Student: The target is an allophycocyanin-like protein from Synechococcales: MSAPSSDTIRQLAAKAQVLGLPQHPNLSKSTRHLLQQADQERRLLSSSEIQSLCQHSGVMTAPLEQLQGQAHQLVNQARQDLLEAKPHLVKPGGALYPEHRAEACWRDCFHFLRVCCYAVAVAQPKFTNPEGMAALGELYAALGVPVDGLLLALARLQELAAQSYSESAPSLDAELLDEAFCELRSQINACVVTSC

The starting nanobody is: EVQLLESGGGEVQPGGSLRLSCAASGFTFSEYMMSWYRQAPGKQREWVSVIWRRGRTFYAESVKGRFTISRDNAKNTLYLQMSSLRAEDTAVYYCVRLARKEIEGGYTQKTYWGQGTLVTVKP

Computed backbone of the complex, before any changes:
Amino acid sequence: MSAPSSDTIRQLAAKAQVLGLPQHPNLSKSTRHLLQQADQERRLLSSSEIQSLCQHSGVMTAPLEQLQGQAHQLVNQARQDLLEAKPHLVKPGGALYPEHRAEACWRDCFHFLRVCCYAVAVAQPKFTNPEGMAALGELYAALGVPVDGLLLALARLQELAAQSYSESAPSLDAELLDEAFCELRSQINACVVTSC
Amino acid sequence: EVQLLESGGGEVQPGGSLRLSCAASGFTFSEYMMSWYRQAPGKQREWVSVIWRRGRTFYAESVKGRFTISRDNAKNTLYLQMSSLRAEDTAVYYCVRLARKEIEGGYTQKTYWGQGTLVTVKP
């Protein structure tokens, strides 16, 4: 129950690798390497990367490119929707107070959307790393991250992202996005409760 | 072969309601996302609504709160309940079977369009 050391937090952060796709046996070596590099750089996929990955997976490129192009807007909208419904979260005593906790939550939401886009691009919605997710749960506990607030934000982000995807060209690929978010939320929720 | 047959169109006063139906045959209906599109005179086709295989629904902003998409897998029928109709809803409405990604083997089936049913909302 004592506060964790800086060394413990650094070790957990290094282990908290959400993305399991670089080790996924159903993906080619070049695909795994591409995703490892993008994840290390914490960046969205380029248009040429989307075209290359989607050529192999059969996923339509245009809806995914549009989704990635809206990533910041979608996170901002999810933030606005959550805070409009639950304004106490960012006030003193709230789970997302003070401001740096809220900012970390929105940044994490962006990176979670980012890795969900990777999962869609390769049609592999079971994309998480179990050891990495366990470490993330321990890191969140050590930092006092309000996991229930984060899960609410992610649920809203999932709704907005699915809407955006469905407004593009018709694509069965939207179900892959929903499955990727469900996988992510289920793994995050396993640190507290089970369900998705 | 694949057939999508829309019905239920007609003339209606502003504020009125219509229920569109789409009878589907020639494929396993429950395995496909189904959608409604519409085309007003002189305009491009626009997406109206989609229902996923698992029952989630999404709507274009212009119809949200007024239209409800549903499906009856036992009857192989897609529905669009339209209410609070406006003049700008006048269009030919199309039932659409969206392309499906093959569960194994990379197989993808093409999008199919019905012939459409006309909805006219009097000005």
């Amino acid at each position: 129950m004592s506060a964790p050391s800086s060394d413990t937090i650094r070790q957990l952060a290094a282990k908290a690798q959400v993305l399991g796709l670089p080790q996924h046996p159903n993906l080619s070596k070049s695909t795994r390497h591409l995703l490892q590099q993008a994840d290390q750089e914490r960046r969205l996929l380029s248009s040429s990367e989307i075209q290359s990955l989607c050529q192999h997976s059969g996923v339509m490129t245009a809806p995914l490119e549009q989704l990635q192009g809206q990533a910041h807007q979608l996170v901002n909208q999810a933030r606005q929707d959550l805070l409009e419904a639950k304004p106490h979260l960012v006030k003193p005593g709230g789970a997302l107070y003070p401001e740096h906790r809220a900012e970390a939550c929105w940044r994490d939401c962006f990176h979670f959307l980012r890795v969900c886009c990777y999962a869609v691009a390769v049609a592999q919605p079971k994309f998480t790393n179990p050891e990495g997710m366990a470490a993330l749960g321990e890191l969140y506990a050590a930092l006092g991250v309000p996991v229930d607030g984060l899960l609410l934000a992610l649920a809203r982000l999932q709704e907005l992202a699915a809407q955006s995807y469905s407004e593009s060209a018709p694509s069965l690929d939207a179900e892959l996005l929903d499955e990727a978010f469900c996988e992510l939320r289920s793994q995050i929720n396993a640190c507290v409760v089970t369900s998705c | 072969e694949v057939q999508l047959l829309e019905s239920g169109g007609g003339e209606v006063q502003p504020g009125g309601s219509l229920r569109l139906s789409c009878a589907a045959s020639g494929f396993t209906f429950s395995e496909y996302m189904m959608s409604w599109y519409r085309q007003a005179p002189g305009k491009q086709r626009e997406w109206v609504s989609v229902i996923w295989r698992r029952g989630r629904t999404f709507y274009a902003e212009s119809v949200k709160g007024r239209f409800t998409i549903s499906r009856d897998n036992a009857k192989n029928t897609l529905y669009l309940q339209m209410s609070s109709l406006r003049a700008e809803d006048t269009a030919v409405y199309y039932c659409v079977r969206l392309a499906r990604k093959e569960i194994e083997g990379g197989y993808t089936q093409k999008t199919y369009w019905g012939q459409g049913t006309l909805v006219t909302v009097k000005p």

How does it sit on the target?

Tutor: The model finds no reliable placement for it. Every structure and effect on binding here comes from computation, not experiment. Numbering runs sequentially along each chain, not by an antibody scheme. Each design changes the parent sequence, meaning the best binder so far.

Student: Does W52->D + R54->S, in CDR2, favour or disfavour binding?

Tutor: It is predicted to disfavour binding. CDR2 loses an aromatic ring and becomes more negative, but neither version docks convincingly, so contacts can't explain the result.

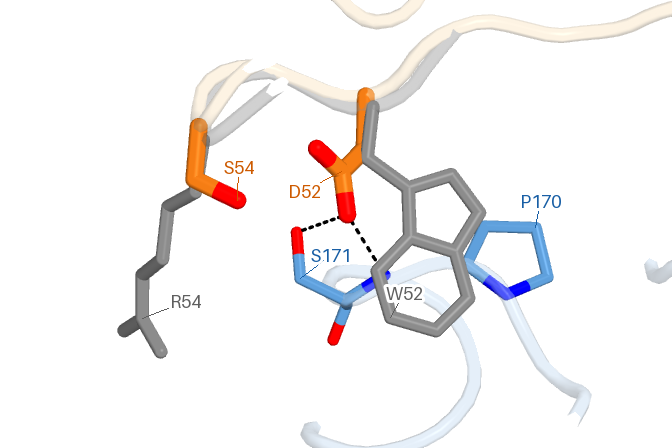
W52->D + R54->S near target P170 and S171, the old binder overlaid on the new pose, with old side chains gray, new ones orange and target residues blue. Only one of the repeated predictions is pictured each time, with dashes for its possible hydrogen bonds; a bond that most other predictions lack is treated as absent in the text.

Student: Is R100->L, in CDR3, an improvement over the parent sequence?

Tutor: No, it's a predicted step backward. Leucine removes a positive charge, though with the placement still uncertain, no lost partner can be named.

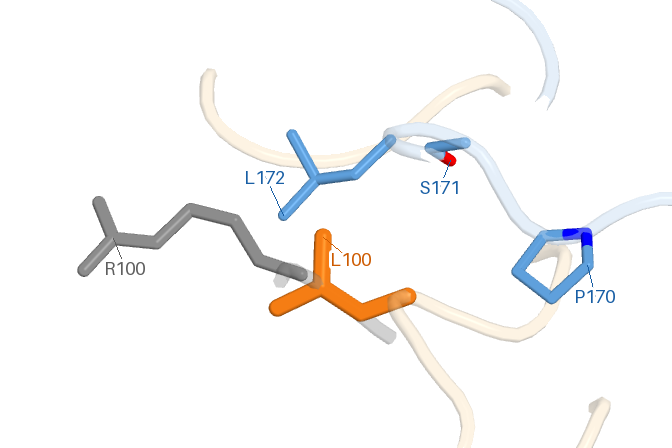
R100->L near target P170, S171 and L172.

Student: Does R54->H + K101->V, in CDR2 and CDR3, raise binding?

Tutor: It does, greatly, in the prediction, and this becomes the parent sequence. The binder now docks in a definite way, yet neither new residue touches the target consistently. The effect may be indirect, perhaps through loop shape, and neither change can be credited alone.

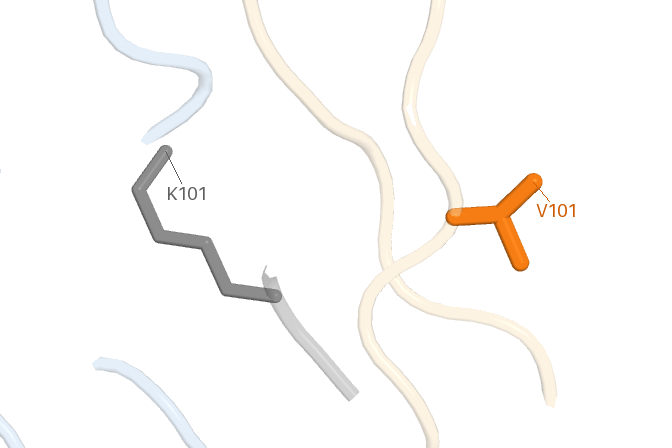
K101->V, the old binder overlaid on the new pose, with no target residue close enough to draw.

Student: In CDR1, M33 rests on target L172 and E175. In CDR3, Y107 lies against target S57, G58 and V59 and hydrogen-bonds to D173. Does M33->H + Y107->W favour binding?

Tutor: It strongly disfavours predicted binding, and the docking becomes unreliable. Histidine may fit less well than flexible methionine, or tryptophan may fail to replace tyrosine's hydrogen bond.

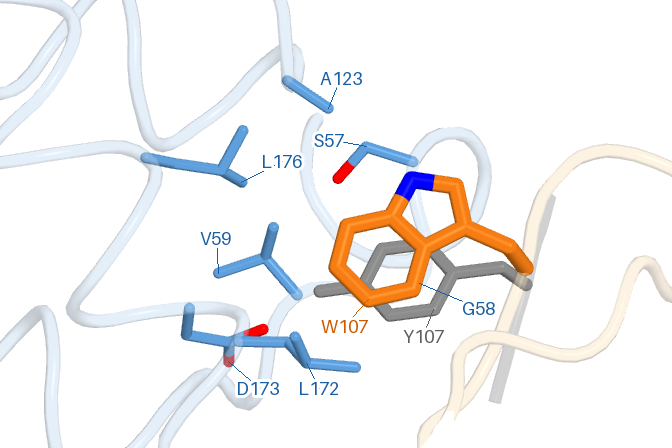
Y107->W near target S57, G58, V59 and D173.

Student: R56, in CDR2, forms a salt bridge with target D178. Is R56->G an improvement?

Tutor: No, the model puts it far behind and can no longer place it reliably. Glycine removes the charge pair and may also loosen the loop.

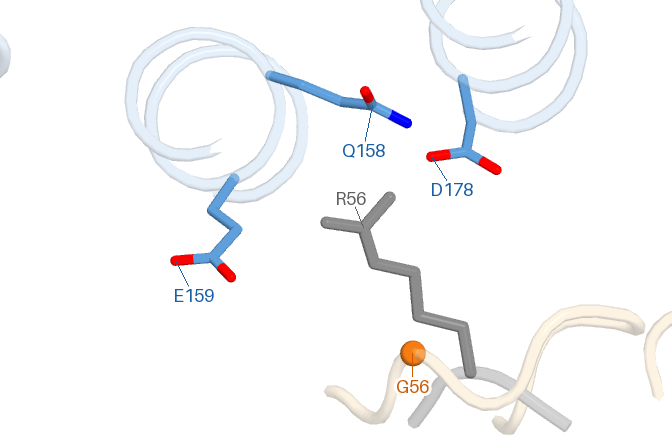
R56->G near target Q158, E159 and D178.

Student: W52 lies against target A162, A174, E175 and D178. R100 touches target L172 and L176 and hydrogen-bonds to the L172 backbone. Does W52->T + R100->M raise binding?

Tutor: It doesn't; predicted binding falls sharply, leaving no trustworthy placement. Threonine probably covers too little surface, and methionine's side chain cannot donate a hydrogen bond. Either loss could be responsible.

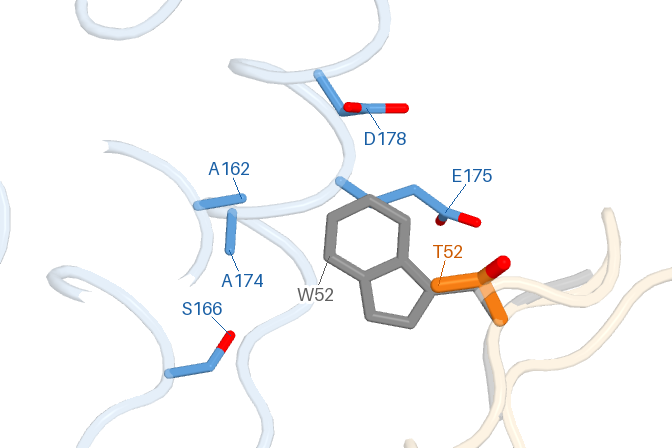
W52->T overlaid on the parent's pose, near target A162, A174, E175 and D178.

Student: At that same tryptophan, does W52->F favour or disfavour binding?

Tutor: It strongly favours modelled binding and is carried forward. F52 keeps target A174, E175 and D178 while giving up A162, and binder R53 gains a backbone hydrogen bond to target E175. The smaller ring may let CDR2 settle better against the helix.

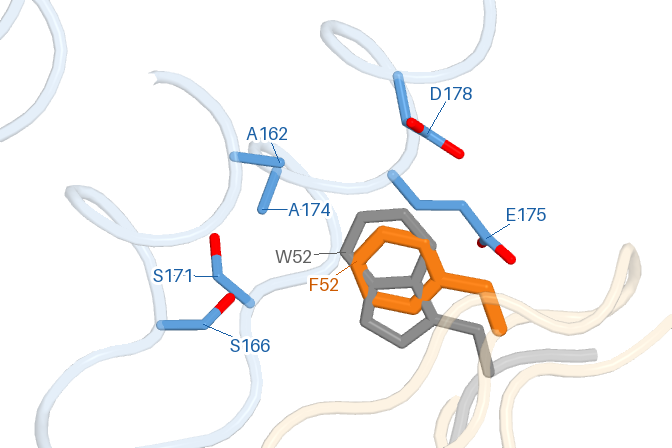
W52->F near target A162, A174, E175 and D178.

Student: In CDR3, L98 rests on target P170 and L172. R100 still holds target L172 and now forms a salt bridge with D173. Is L98->E + R100->M an improvement?

Tutor: No, it's a large predicted step backward, with no dependable docking. Burying glutamate against nonpolar residues is probably costly, and methionine gives up arginine's polar bonds.

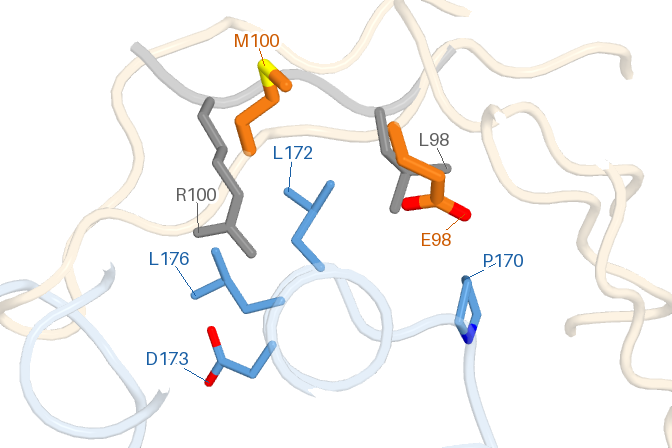
L98->E + R100->M overlaid on the parent's pose, near target P170, L172 and D173.

Student: R56 now touches target E159 and pairs with D178, but lies near the target's positive R185. Does R56->A raise binding?

Tutor: It doesn't; it lowers computed binding greatly. A56 makes no lasting contact, which suggests that arginine's salt bridge and packing outweigh any repulsion.

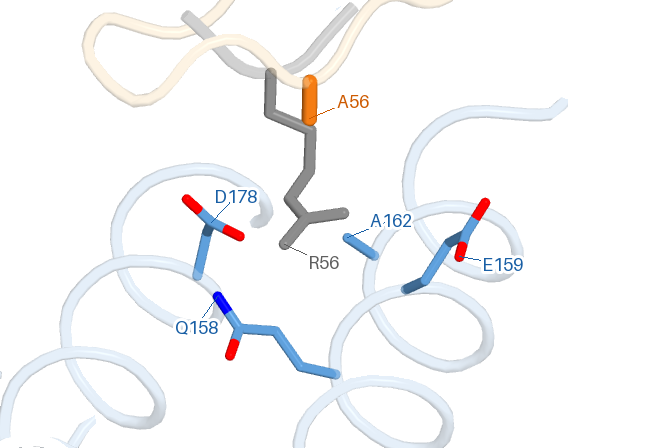
R56->A near target E159, A162 and D178.

Student: S35, in CDR1, only grazes target P170. Does S35->H + R56->L, again replacing that arginine, favour binding?

Tutor: It is predicted to disfavour it heavily. H35 meets target P170, but binder Y37 and L98 lose their hold on that proline, perhaps crowded out. L56 touches target E159 but cannot form the salt bridge to D178.

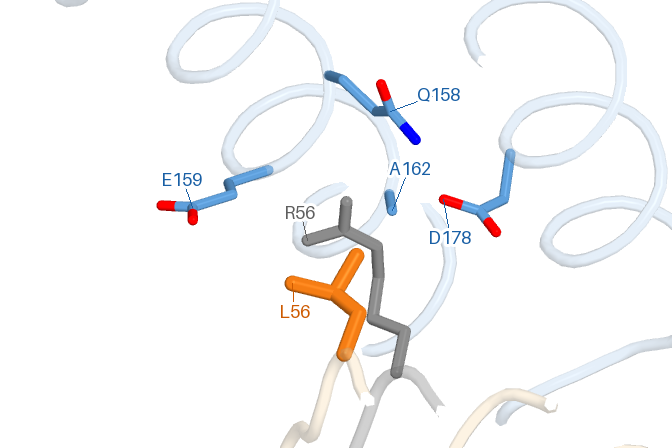
R56->L near target E159, A162 and D178.

Student: M33 sits against target S171, L172 and E175, while H54 just brushes target E179. Is M33->R + H54->Y an improvement?

Tutor: No, it is predicted to be much worse, and its placement is uncertain. Arginine may not fit methionine's space despite the nearby acid, though the larger ring at 54 could also contribute.

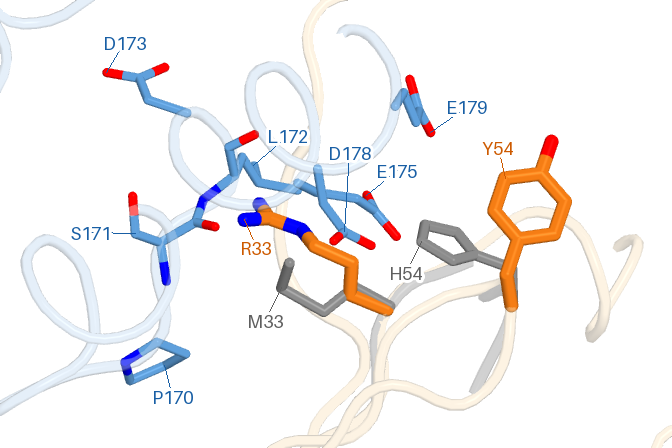
M33->R + H54->Y overlaid on the parent's pose, near target S171, L172, E175 and E179.

Student: F52 covers target A174, E175 and D178, and Q109, in CDR3, leans on target L172. Does F52->T + Q109->E raise binding?

Tutor: It doesn't; expected binding drops steeply, and the model cannot settle on a pose. Losing the ring probably leaves a gap, while glutamate brings negative charge toward an already acidic surface.

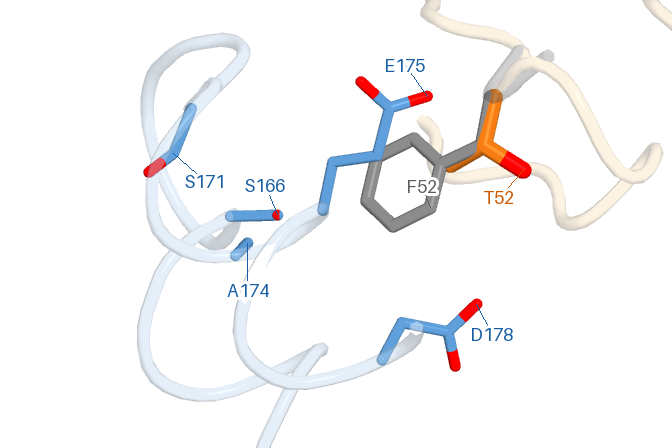
F52->T overlaid on the parent's pose, near target A174, E175 and D178.

Student: R56 and R100 pair with target D178 and D173, respectively. Does R56->S + R100->K favour or disfavour binding?

Tutor: It strongly disfavours it in the model. S56 hydrogen-bonds to target D178 and K100 touches target L172, but both salt bridges and the bond to the L172 backbone disappear. The binder shifts, its M33 leaving target S171 and E175 and its framework W47 leaving target S168. Arginine's reach and multiple donors may matter at either position.

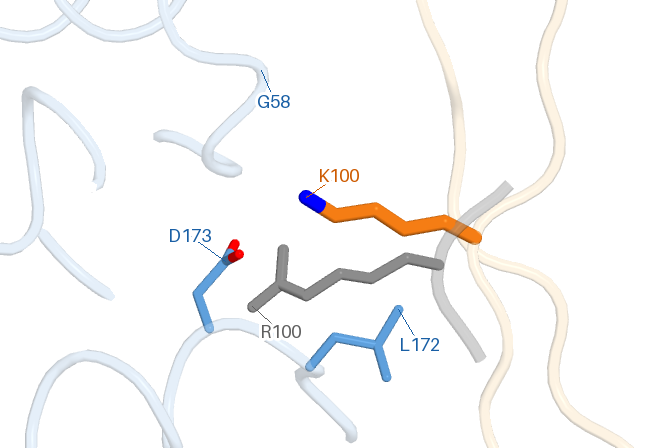
R100->K, the old binder overlaid on the new pose, near target G58, L172 and D173.

Student: In CDR3, A99 scarcely reaches target L172, while Q109 rests on it. Is A99->M + Q109->V an improvement?

Tutor: No, it's a predicted step backward. M99 still only skims that leucine and V109 still rests on it, so the contacts don't explain the decline.

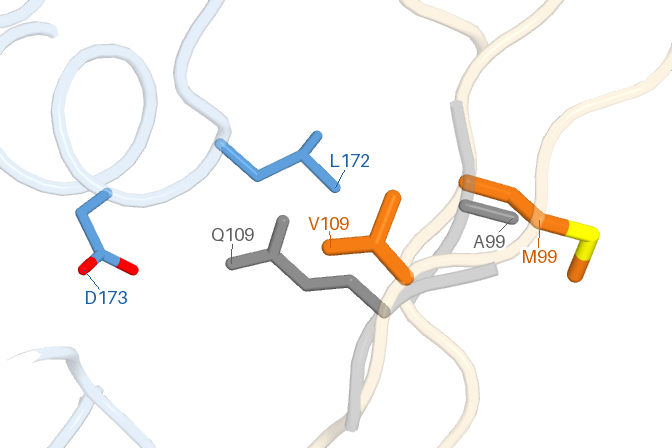
A99->M + Q109->V near target L172 and D173.

Student: L98 contacts target P170 and L172, and Q109 shares that leucine. Does L98->Q + Q109->L raise binding?

Tutor: It does, by a large predicted margin, and this becomes the parent sequence. Q98 keeps both contacts and adds hydrogen bonds to the backbone of target S171 and L172. L109 reaches target P170 as well as L172. Binder W47 moves from target S168 and A169 to S166 and E167, binder V50 gains target S171, and binder Y37 loses target P170. A neutral amide probably satisfies the backbone while leucine covers nonpolar side chains, but their contributions can't be separated.

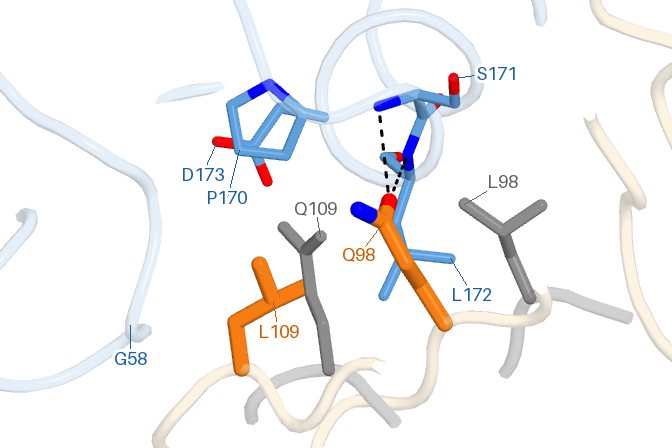
L98->Q + Q109->L near target P170, S171 and L172.

Student: M33 now touches target S171 and E175, and F52 still covers target A174, E175 and D178. Does M33->R + F52->H favour binding?

Tutor: It greatly disfavours predicted binding, and no convincing pose remains. Both replacements are more polar and may disrupt the packing around target E175.

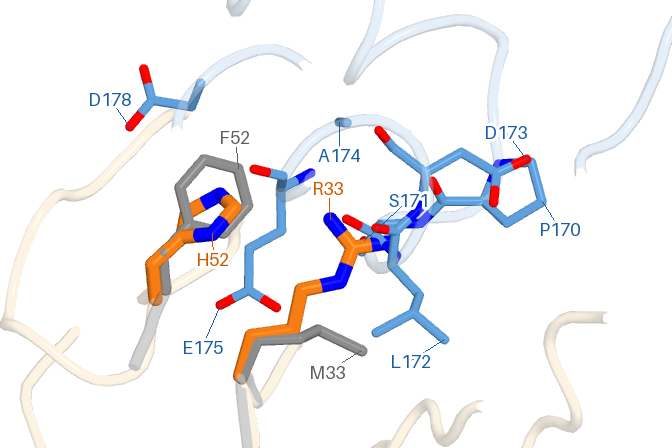
M33->R + F52->H overlaid on the parent's pose, near target S171, A174, E175 and D178.

Student: Which design comes out best overall?

Tutor: The one carrying W52->F + R54->H + L98->Q + K101->V + Q109->L, with a confidently modelled interface and far better predicted binding than the start: EVQLLESGGGEVQPGGSLRLSCAASGFTFSEYMMSWYRQAPGKQREWVSVIFRHGRTFYAESVKGRFTISRDNAKNTLYLQMSSLRAEDTAVYYCVRQARVEIEGGYTLKTYWGQGTLVTVKP

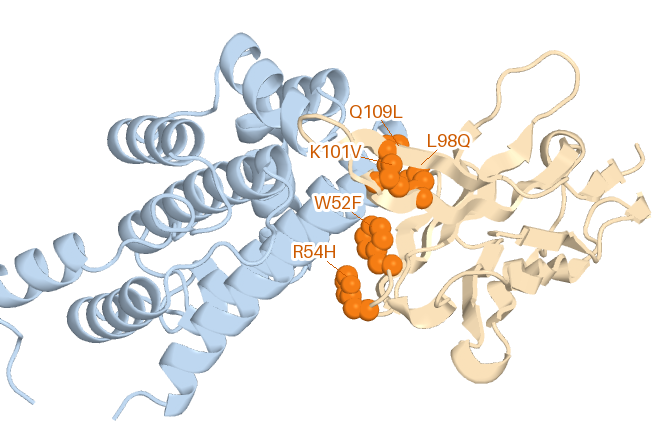
The final complex, target pale blue and binder pale orange, with side chains that differ from the start as orange spheres.

Student: What does this target want from a binder?

Tutor: The predictions favour arginines facing its acidic helices. Binder R56 pairs with target E159 and D178, and binder R100 with target D173. Binder R53 pairs with target E179, though no design varies it.

They also favour nonpolar packing around target E175, from methionine at binder 33 and phenylalanine in preference to tryptophan at 52. Along target P170 to L172, they favour a neutral hydrogen-bonding glutamine at binder 98 together with leucine at 109. Binder F58, Y59 and Y107 extend the interface, while the H54 and V101 pair helps for reasons the contacts leave open.

They argue against replacing binder R56 or R100. Less certainly, since the evidence comes from paired changes, they also argue against acids at 98 or 109 and polar or charged replacements at 33 or 52.